Biochemist: How does this starting antibody Fv sit on its target, a DUF6894 domain-containing protein from Bradyrhizobium erythrophlei?

Target: MQKFFFDMKDGVPLRDSVGLEFKTNADAIAHCKVLAQHFRDESLRDDQDLEISVVNALGREIHRQFVHRE

Starting design: VH: EVKLVESGGGLVQPGGSLKLSCAASGISISNYGMSWVRQTPEKRLEWVAYINYNGKRIYYPDTVKGRFTISRDNAKNSLYLQMSSLRSEDTAMYYCARDLNGGVIYYGMDVWGAGTTVTVSS VL: DIQMTQSPSSLSASLGGKVTITCKASQDINNFLAWYQHKPGKGPRLLIQYGSSLMPDIPSRFTGSGSGRDYSFSISNLEPEDIAIYYCLQWRRSPTFGGGTQLEIK

Folding the sequences together gives this model.
């Protein structure tokens, strides 16, 4: 199990100080897609620049994804 | 240490207006979303407003939409709630909170003030 | 809106004991759920986010579990400072809270 952090950016970075544990990078990236869909479903916003970064325990960004564009 | 202090509560008649303030200290709020949440006399918690860090995204539940206006002044490190057309069901303790999930991040409201009381009674 | 049904509305338990509180959502909330502690004269305190993830500085005797629509929160080794009202909050959609559970220690 490894800890991954899900930072968000909406003009200013908001860092995830808690994180979630996953077995693999692929599992963490799959969770990023779940988070993106969540914010698409719950947002009345049209901000095309909202994005989520997946960061591993060593501080390395392993994935980045826009919420409102693929 | 982040500290949030609400003020501006009081007694008002139905149909009246109040403006609540929330002063932040120990950190700048300019990088965070903010929310107002109220606790009714029956001890139920209800989210009532969200504003993102730069004020471009604002959300309300249907129960207060059109009557309440959330705003922020990042230069004054302050959050506001303008309430109008007040009803008896708006009677509650009102809290401001740093909101990490109401439109930006998934962690919930992690820092809260101690609240200010609003009583709407004829 | 997603309705949260929290049970029980009140609890009484002994020091050192364990209690469990449940929340049931009206639809699948996929672990977008938090647990709060609320004491008089203070703002609510976030204990657990994303179903089971403990916030920093919260003792491990607080636990959260569940999936889908059904979620549980437990406090083991109860202490006097645990007297409070506890709430679940879903944030899968517009945030809504459970009705609350008043915990007493006898």
């Amino acid at each position: 199990m490894q800890k991954f952090f899900f930072d968000m950016k909406d003009g200013v970075p908001l860092r995830d100080s808690v994180g979630l544990e996953f077995k693999t990078n692929a599992d963490a990236i799959a969770h990023c897609k779940v988070l993106a869909q969540h914010f698409r479903d719950e947002s009345l916003r049209d901000d095309q620049d909202l994005e989520i970064s997946v960061v591993n325990a060593l501080g390395r960004e392993i994935h980045r994804q826009f919420v409102h564009r693929e | 240490e982040v500290k949030l202090v609400e003020s501006g509560g009081g007694l008002v008649q139905p149909g009246g207006s109040l403006k609540l303030s929330c002063a932040a200290s120990g950190i700048s709020i300019s990088n965070y979303g903010m929310s107002w949440v109220r606790q009714t006399p029956e001890k139920r918690l209800e989210w009532v407003a969200y504003i993102n860090y730069n004020g471009k995204r604002i959300y309300y539940p249907d129960t207060v939409k059109g009557r309440f206006t959330i705003s922020r002044d990042n230069a004054k490190n302050s959050l506001y709630l303008q309430m109008s057309s007040l009803r008896s069901e708006d009677t509650a303790m009102y809290y401001c909170a740093r909101d990490l999930n109401g439109g930006v991040i998934y962690y919930g409201m992690d820092v809260w003030g101690a609240g200010t009381t609003v009583t709407v009674s004829s | 809106d997603i309705q949260m049904t929290q049970s029980p509305s009140s609890l009484s338990a002994s020091l050192g004991g364990k209690v469990t509180i449940t929340c049931k959502a009206s639809q699948d909330i996929n672990n977008f759920l938090a647990w709060y502690q609320h004491k008089p004269g203070k703002g609510p305190r976030l204990l657990i986010q994303y179903g089971s993830s403990l916030m920093p500085d919260i003792p491990s005797r607080f636990t959260g579990s569940g999936s889908g629509r059904d979620y549980s929160f437990s406090i083991s080794n109860l202490e006097p400072e645990d007297i409070a009202i506890y709430y679940c909050l879903q944030w899968r959609r517009s945030p809504t809270f459970g009705g609350g559970t008043q915990l007493e220690i006898k």

Structural biologist: Every structure and effect on binding here comes from a prediction model, not a laboratory test. Numbering is sequential along each chain. The light chain lies along the target's helix from His31 to Glu42, while the heavy chain reaches target loops around Val12 and Asp47 and the hydrophobic strand residues Met8 and Leu20.

Biochemist: What does heavy-chain tyrosine 106 to isoleucine do?

Structural biologist: Predicted affinity is about the same. In CDR-H3, the tyrosine rests against target Leu20 and Leu35. Isoleucine keeps only Leu20, and light-chain Pro56 leaves target Val18. The starting design remains the incumbent, the best so far.

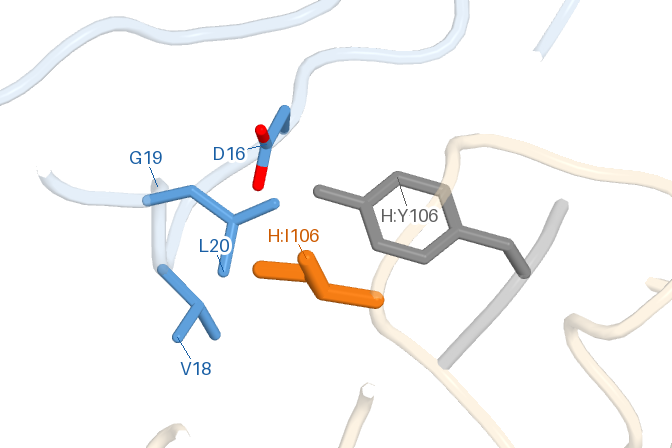
Heavy-chain tyrosine 106 (gray) to isoleucine (orange), with the old binder overlaid on the new pose and target Asp16, Val18 and Leu20 in blue. Throughout, dashed lines are the polar contacts of just the one model drawn; the discussion ignores those that don't recur across predictions.

Biochemist: And light-chain phenylalanine 32 to glutamate?

Structural biologist: That is predicted to destabilize the complex. This CDR-L1 ring covers target Val34, Leu35 and His38, and the variant has no reliable pose. A charge probably suits that largely hydrophobic patch poorly.

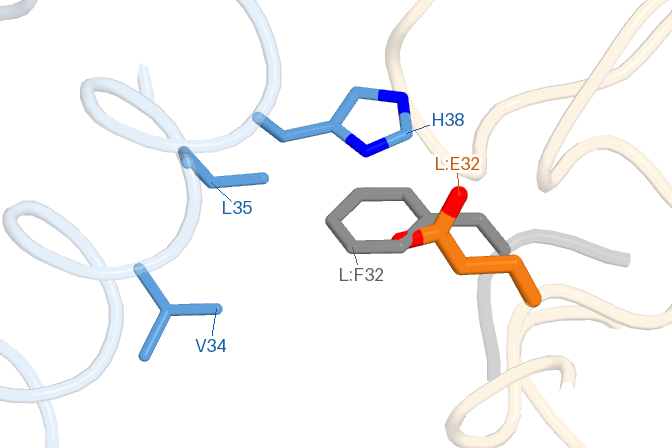
Light-chain phenylalanine 32 to glutamate, with target Val34, Leu35 and His38.

Biochemist: What about heavy-chain tyrosine 53 to glycine?

Structural biologist: It is expected to make little difference. Glycine removes a CDR-H2 ring lying against target Asp10, Gly11 and Val12, but the new pose is uncertain, so contacts cannot explain the tolerance.

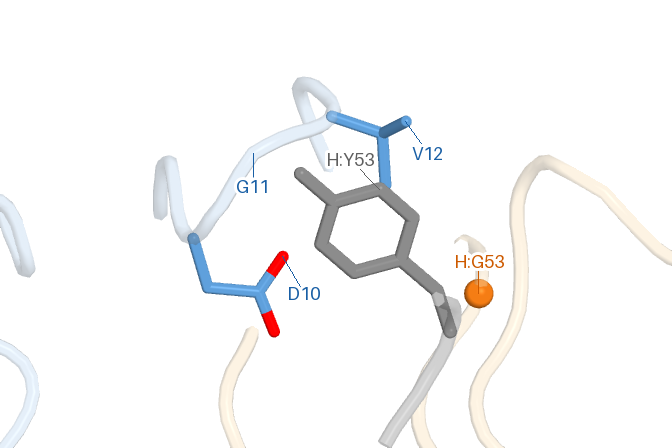
Heavy-chain tyrosine 53 to glycine, with target Asp10, Gly11 and Val12.

Biochemist: Light-chain serine 94 to proline, in CDR-L3?

Structural biologist: Predicted affinity holds roughly level. Serine's backbone hydrogen-bonds to target Glu42, whereas proline, which lacks an amide hydrogen, makes no lasting contact. The pose shifts, separating light-chain Arg92 from target His38 and Asp41, and heavy-chain Tyr107 from target Val18. Why this costs so little is unclear.

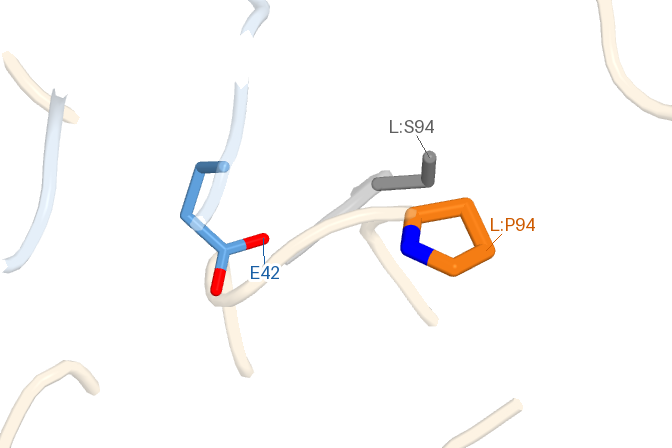
Light-chain serine 94 to proline, with target Glu42.

Biochemist: How does heavy-chain asparagine 31 to phenylalanine fare?

Structural biologist: It is expected neither to help nor to hurt. Either CDR-H1 side chain leans on target Val12, so the larger ring finds no new partner. Light-chain Arg93 adds a contact with target Asp41.

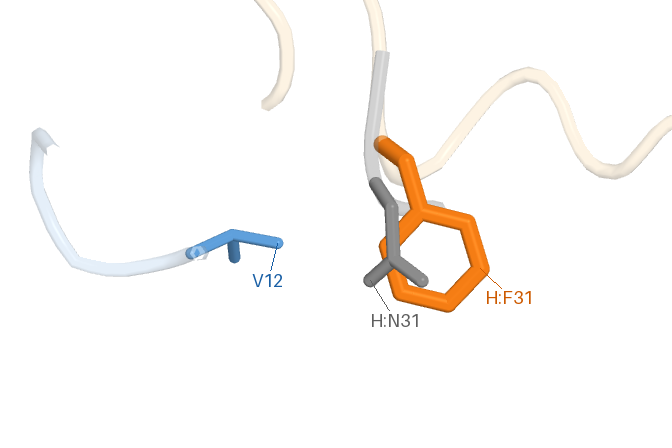
Heavy-chain asparagine 31 to phenylalanine, with target Val12.

Biochemist: And light-chain phenylalanine 32 to tyrosine?

Structural biologist: This replacement is predicted to diminish binding. The fit against target Val34, Leu35 and His38 gives way to an uncertain pose. Taken with glutamate, it suggests the patch disfavors added polarity, even one hydroxyl.

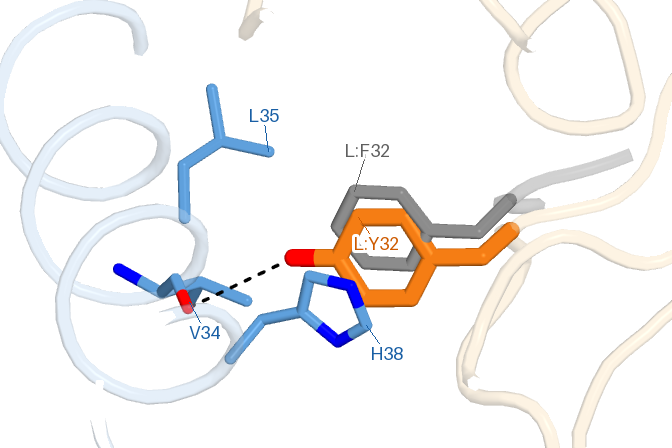
Light-chain phenylalanine 32 to tyrosine, with target Val34, Leu35 and His38.

Biochemist: What happens with light-chain arginine 92 to phenylalanine?

Structural biologist: Predicted affinity is lower. Arginine forms a salt bridge with target Asp41 and a backbone hydrogen bond to target His38. The variant cannot be placed reliably, but losing the charge pair is a plausible cause.

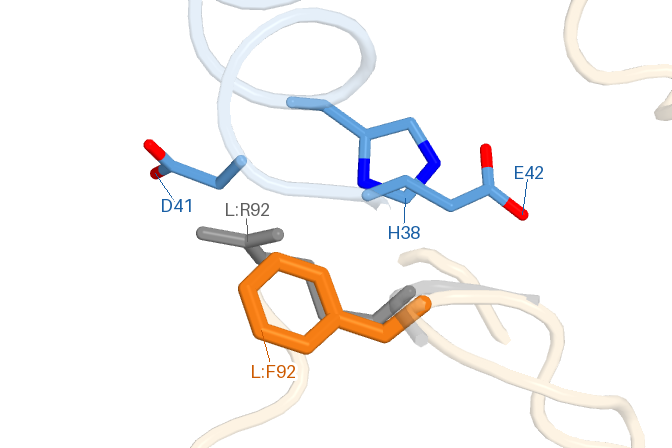
Light-chain arginine 92 to phenylalanine, with target His38, Asp41 and Glu42.

Biochemist: Heavy-chain tyrosine 107 to leucine?

Structural biologist: Predicted binding is essentially unchanged. This CDR-H3 tyrosine hydrogen-bonds to target Asp16 and touches target Val18, while leucine holds nothing consistently. The ring apparently brings little net benefit.

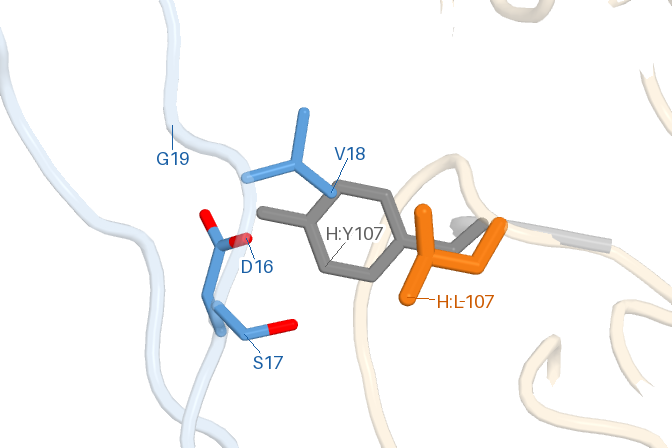
Heavy-chain tyrosine 107 to leucine, with target Asp16 through Gly19.

Biochemist: What of light-chain tyrosine 50 to glutamine?

Structural biologist: It is expected to hurt. The CDR-L2 tyrosine sits against target Leu20 and His31, hydrogen-bonding to the latter. Glutamine leaves the pose in doubt, perhaps because it cannot supply a broad, flat packing surface.

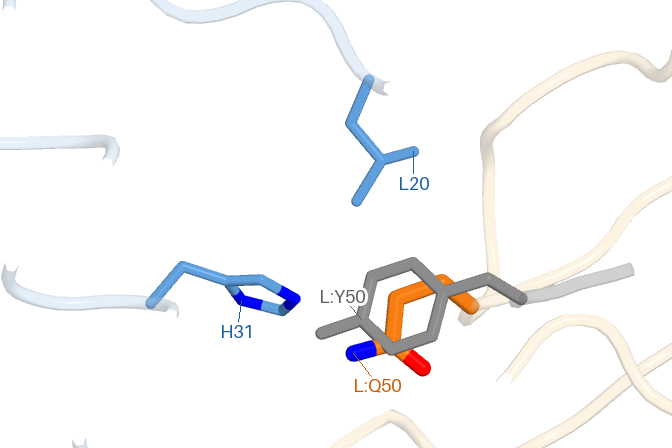
Light-chain tyrosine 50 to glutamine, with target Leu20 and His31.

Biochemist: And heavy-chain aspartate 99 to glycine?

Structural biologist: That is predicted to stabilize the complex, and the variant becomes the incumbent. Neither residue steadily touches the target, but the pose shifts, moving heavy-chain Tyr107 from target Val18 to Leu20. Removing a charge or loosening CDR-H3 may matter; the contacts do not settle it.

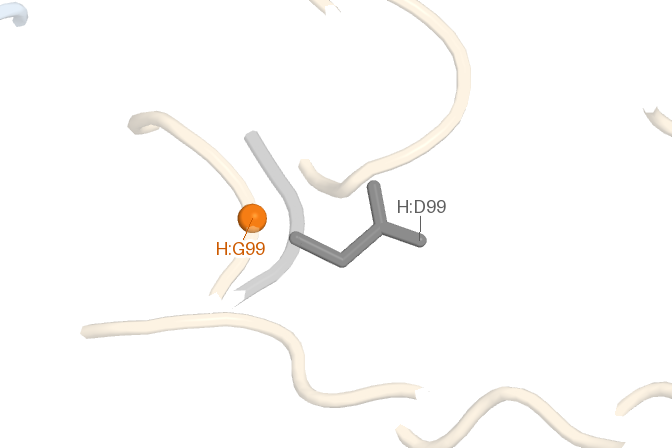
Heavy-chain aspartate 99 to glycine, with the old binder overlaid on the new pose and no target residue close enough to draw.

Biochemist: On that incumbent, what does heavy-chain asparagine 101 to phenylalanine do?

Structural biologist: Predicted affinity is similar. This CDR-H3 asparagine lies along target Leu14, Arg15 and Asp16, hydrogen-bonding to the backbone of the first two. In a shifted pose, phenylalanine meets target Glu42 instead, seemingly an even trade.

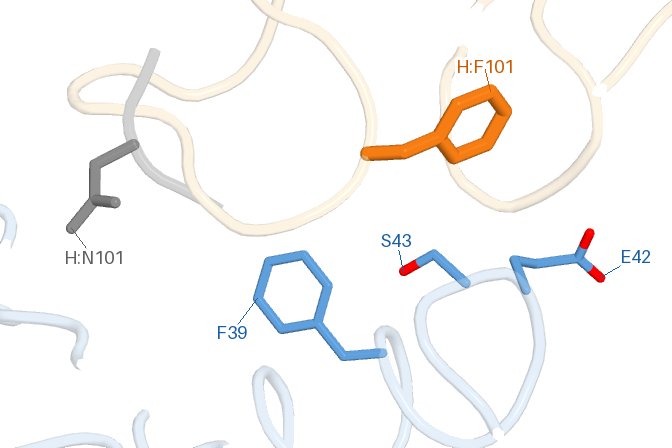
Heavy-chain asparagine 101 to phenylalanine, with the old binder overlaid on the new pose beside target Phe39, Glu42 and Ser43.

Biochemist: Next door, heavy-chain glycine 102 to valine?

Structural biologist: It is expected to be neutral. Glycine grazes target Met8, and valine only brushes Met8 and Leu14, probably burying little. Heavy-chain Asn31 gains target Leu14, while heavy-chain Tyr107 loses target Leu20.

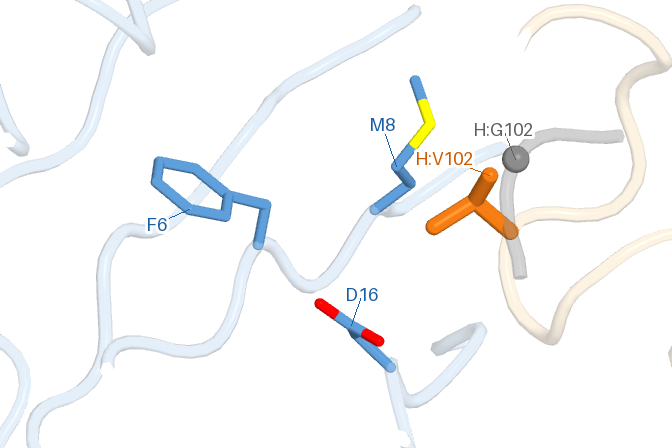
Heavy-chain glycine 102 to valine, with target Phe6, Met8 and Asp16.

Biochemist: How does the trial of light-chain arginine 93 to tryptophan go?

Structural biologist: It is predicted to diminish binding. Arginine only skims target Glu42 here, and tryptophan settles against target Asp41. The pose shifts, with heavy-chain Arg57 gaining target Leu44 and heavy-chain Tyr107 losing target Leu20. That acidic stretch of helix may prefer a positive neighbor.

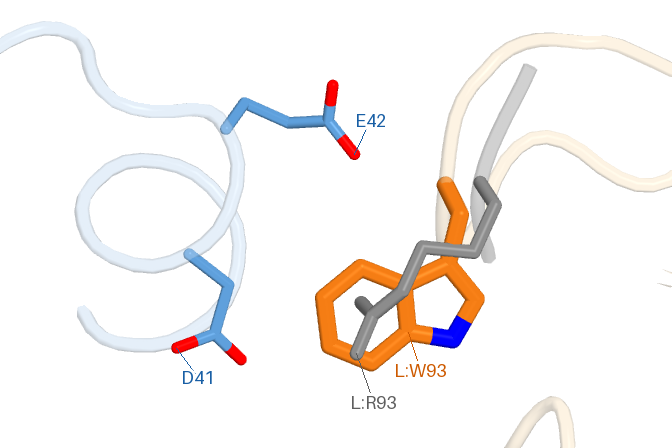
Light-chain arginine 93 to tryptophan, with target Asp41 and Glu42.

Biochemist: Light-chain serine 53 to lysine?

Structural biologist: Predicted affinity is higher, so it joins heavy-chain Gly99 in the incumbent. The CDR-L2 serine hardly reaches target Leu20. Lysine lies against it and hydrogen-bonds to the backbone of target Glu21, though heavy-chain Tyr107 loses its packing on that leucine. Lysine's length probably allows both new contacts.

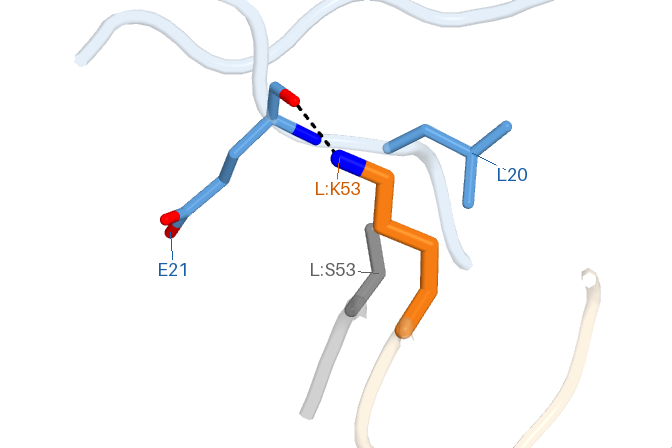
Light-chain serine 53 to lysine, with target Leu20 and Glu21.

Biochemist: What about heavy-chain asparagine 54 to methionine?

Structural biologist: It is predicted to destabilize the complex greatly. The CDR-H2 asparagine lightly touches target Asp10, and methionine finds no stable partner. Heavy-chain Arg57 trades its packing and salt bridge with target Asp47 for contact with Leu44, and light-chain Met55 leaves target Val18. Heavy-chain Tyr106 and Tyr107 gain target Met8 and Leu20 respectively, but the lost salt bridge may outweigh these.

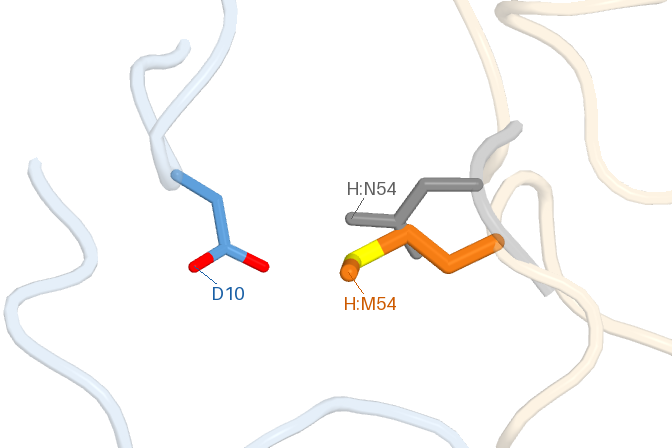
Heavy-chain asparagine 54 to methionine, with target Asp10.

Biochemist: And light-chain arginine 93 to tyrosine?

Structural biologist: Predicted affinity is far lower. In this incumbent, arginine forms a salt bridge with target Glu42, while tyrosine yields no dependable pose. Both aromatic replacements here point to a need for the positive charge.

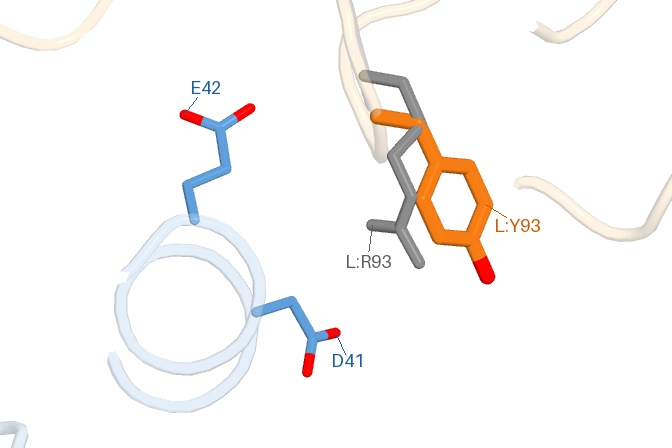
Light-chain arginine 93 to tyrosine, with target Asp41 and Glu42.

Biochemist: What does heavy-chain tyrosine 107 to serine do?

Structural biologist: It is predicted to boost binding greatly, and is kept. Tyrosine now only grazes target Leu20, His31 and Leu35, and serine has no persistent contact. Hydrogen bonds appear elsewhere, from heavy-chain Tyr53 to target Asp10 and heavy-chain Tyr106 to target Glu42. A small polar residue may let the loops settle in a way leucine does not, although leucine's trial uses an earlier incumbent.

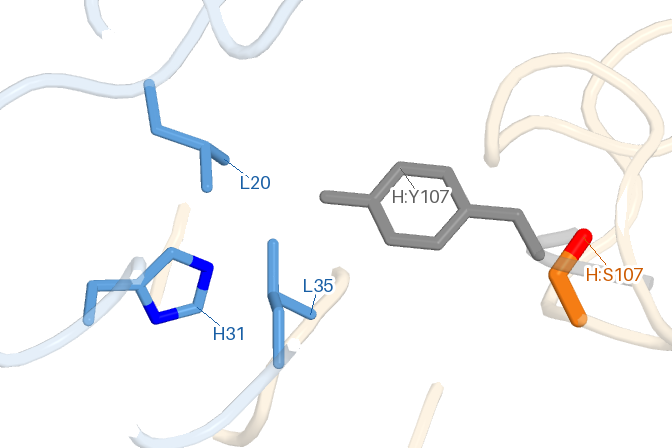
Heavy-chain tyrosine 107 to serine, with target Leu20, His31 and Leu35.

Biochemist: Which design is best overall?

Structural biologist: The one combining heavy-chain aspartate 99 to glycine, light-chain serine 53 to lysine and heavy-chain tyrosine 107 to serine. Its predicted affinity is far higher than the starting design's, and its interface is modelled confidently.

Final design: VH: EVKLVESGGGLVQPGGSLKLSCAASGISISNYGMSWVRQTPEKRLEWVAYINYNGKRIYYPDTVKGRFTISRDNAKNSLYLQMSSLRSEDTAMYYCARGLNGGVIYSGMDVWGAGTTVTVSS VL: DIQMTQSPSSLSASLGGKVTITCKASQDINNFLAWYQHKPGKGPRLLIQYGSKLMPDIPSRFTGSGSGRDYSFSISNLEPEDIAIYYCLQWRRSPTFGGGTQLEIK

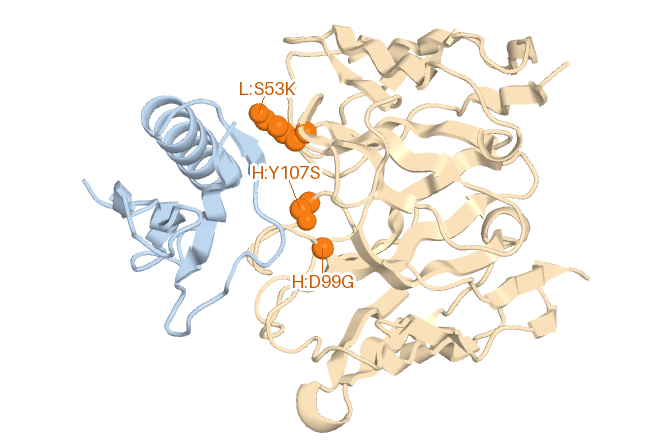
The whole final complex, with the target pale blue, the binder pale orange and side chains that differ from the start as orange spheres.

Biochemist: So what does this target want from a binder?

Structural biologist: The predictions favor aromatic packing flanked by positive charges. Light-chain Phe32 supplies a nonpolar ring for target Val34, Leu35 and His38, and light-chain Tyr50 covers target Leu20, His31 and Leu35. The long light-chain Lys53 reaches the target strand from Leu20 to Phe22. Light-chain Arg92 and Arg93 pair with target Asp41 and Glu42, and heavy-chain Arg57 with target Asp46 and Asp47. Heavy-chain Val104 adds hydrophobic contact with target Met8 and Leu50, and heavy-chain Ile105 with target Phe39, though no trial tests these three heavy-chain positions.

They also favor small residues at heavy-chain 99 and 107, even without direct contact. They disfavor added polarity at light-chain 32, glutamine at light-chain 50, methionine at heavy-chain 54, and aromatic rings in place of the arginines at light-chain 92 and 93.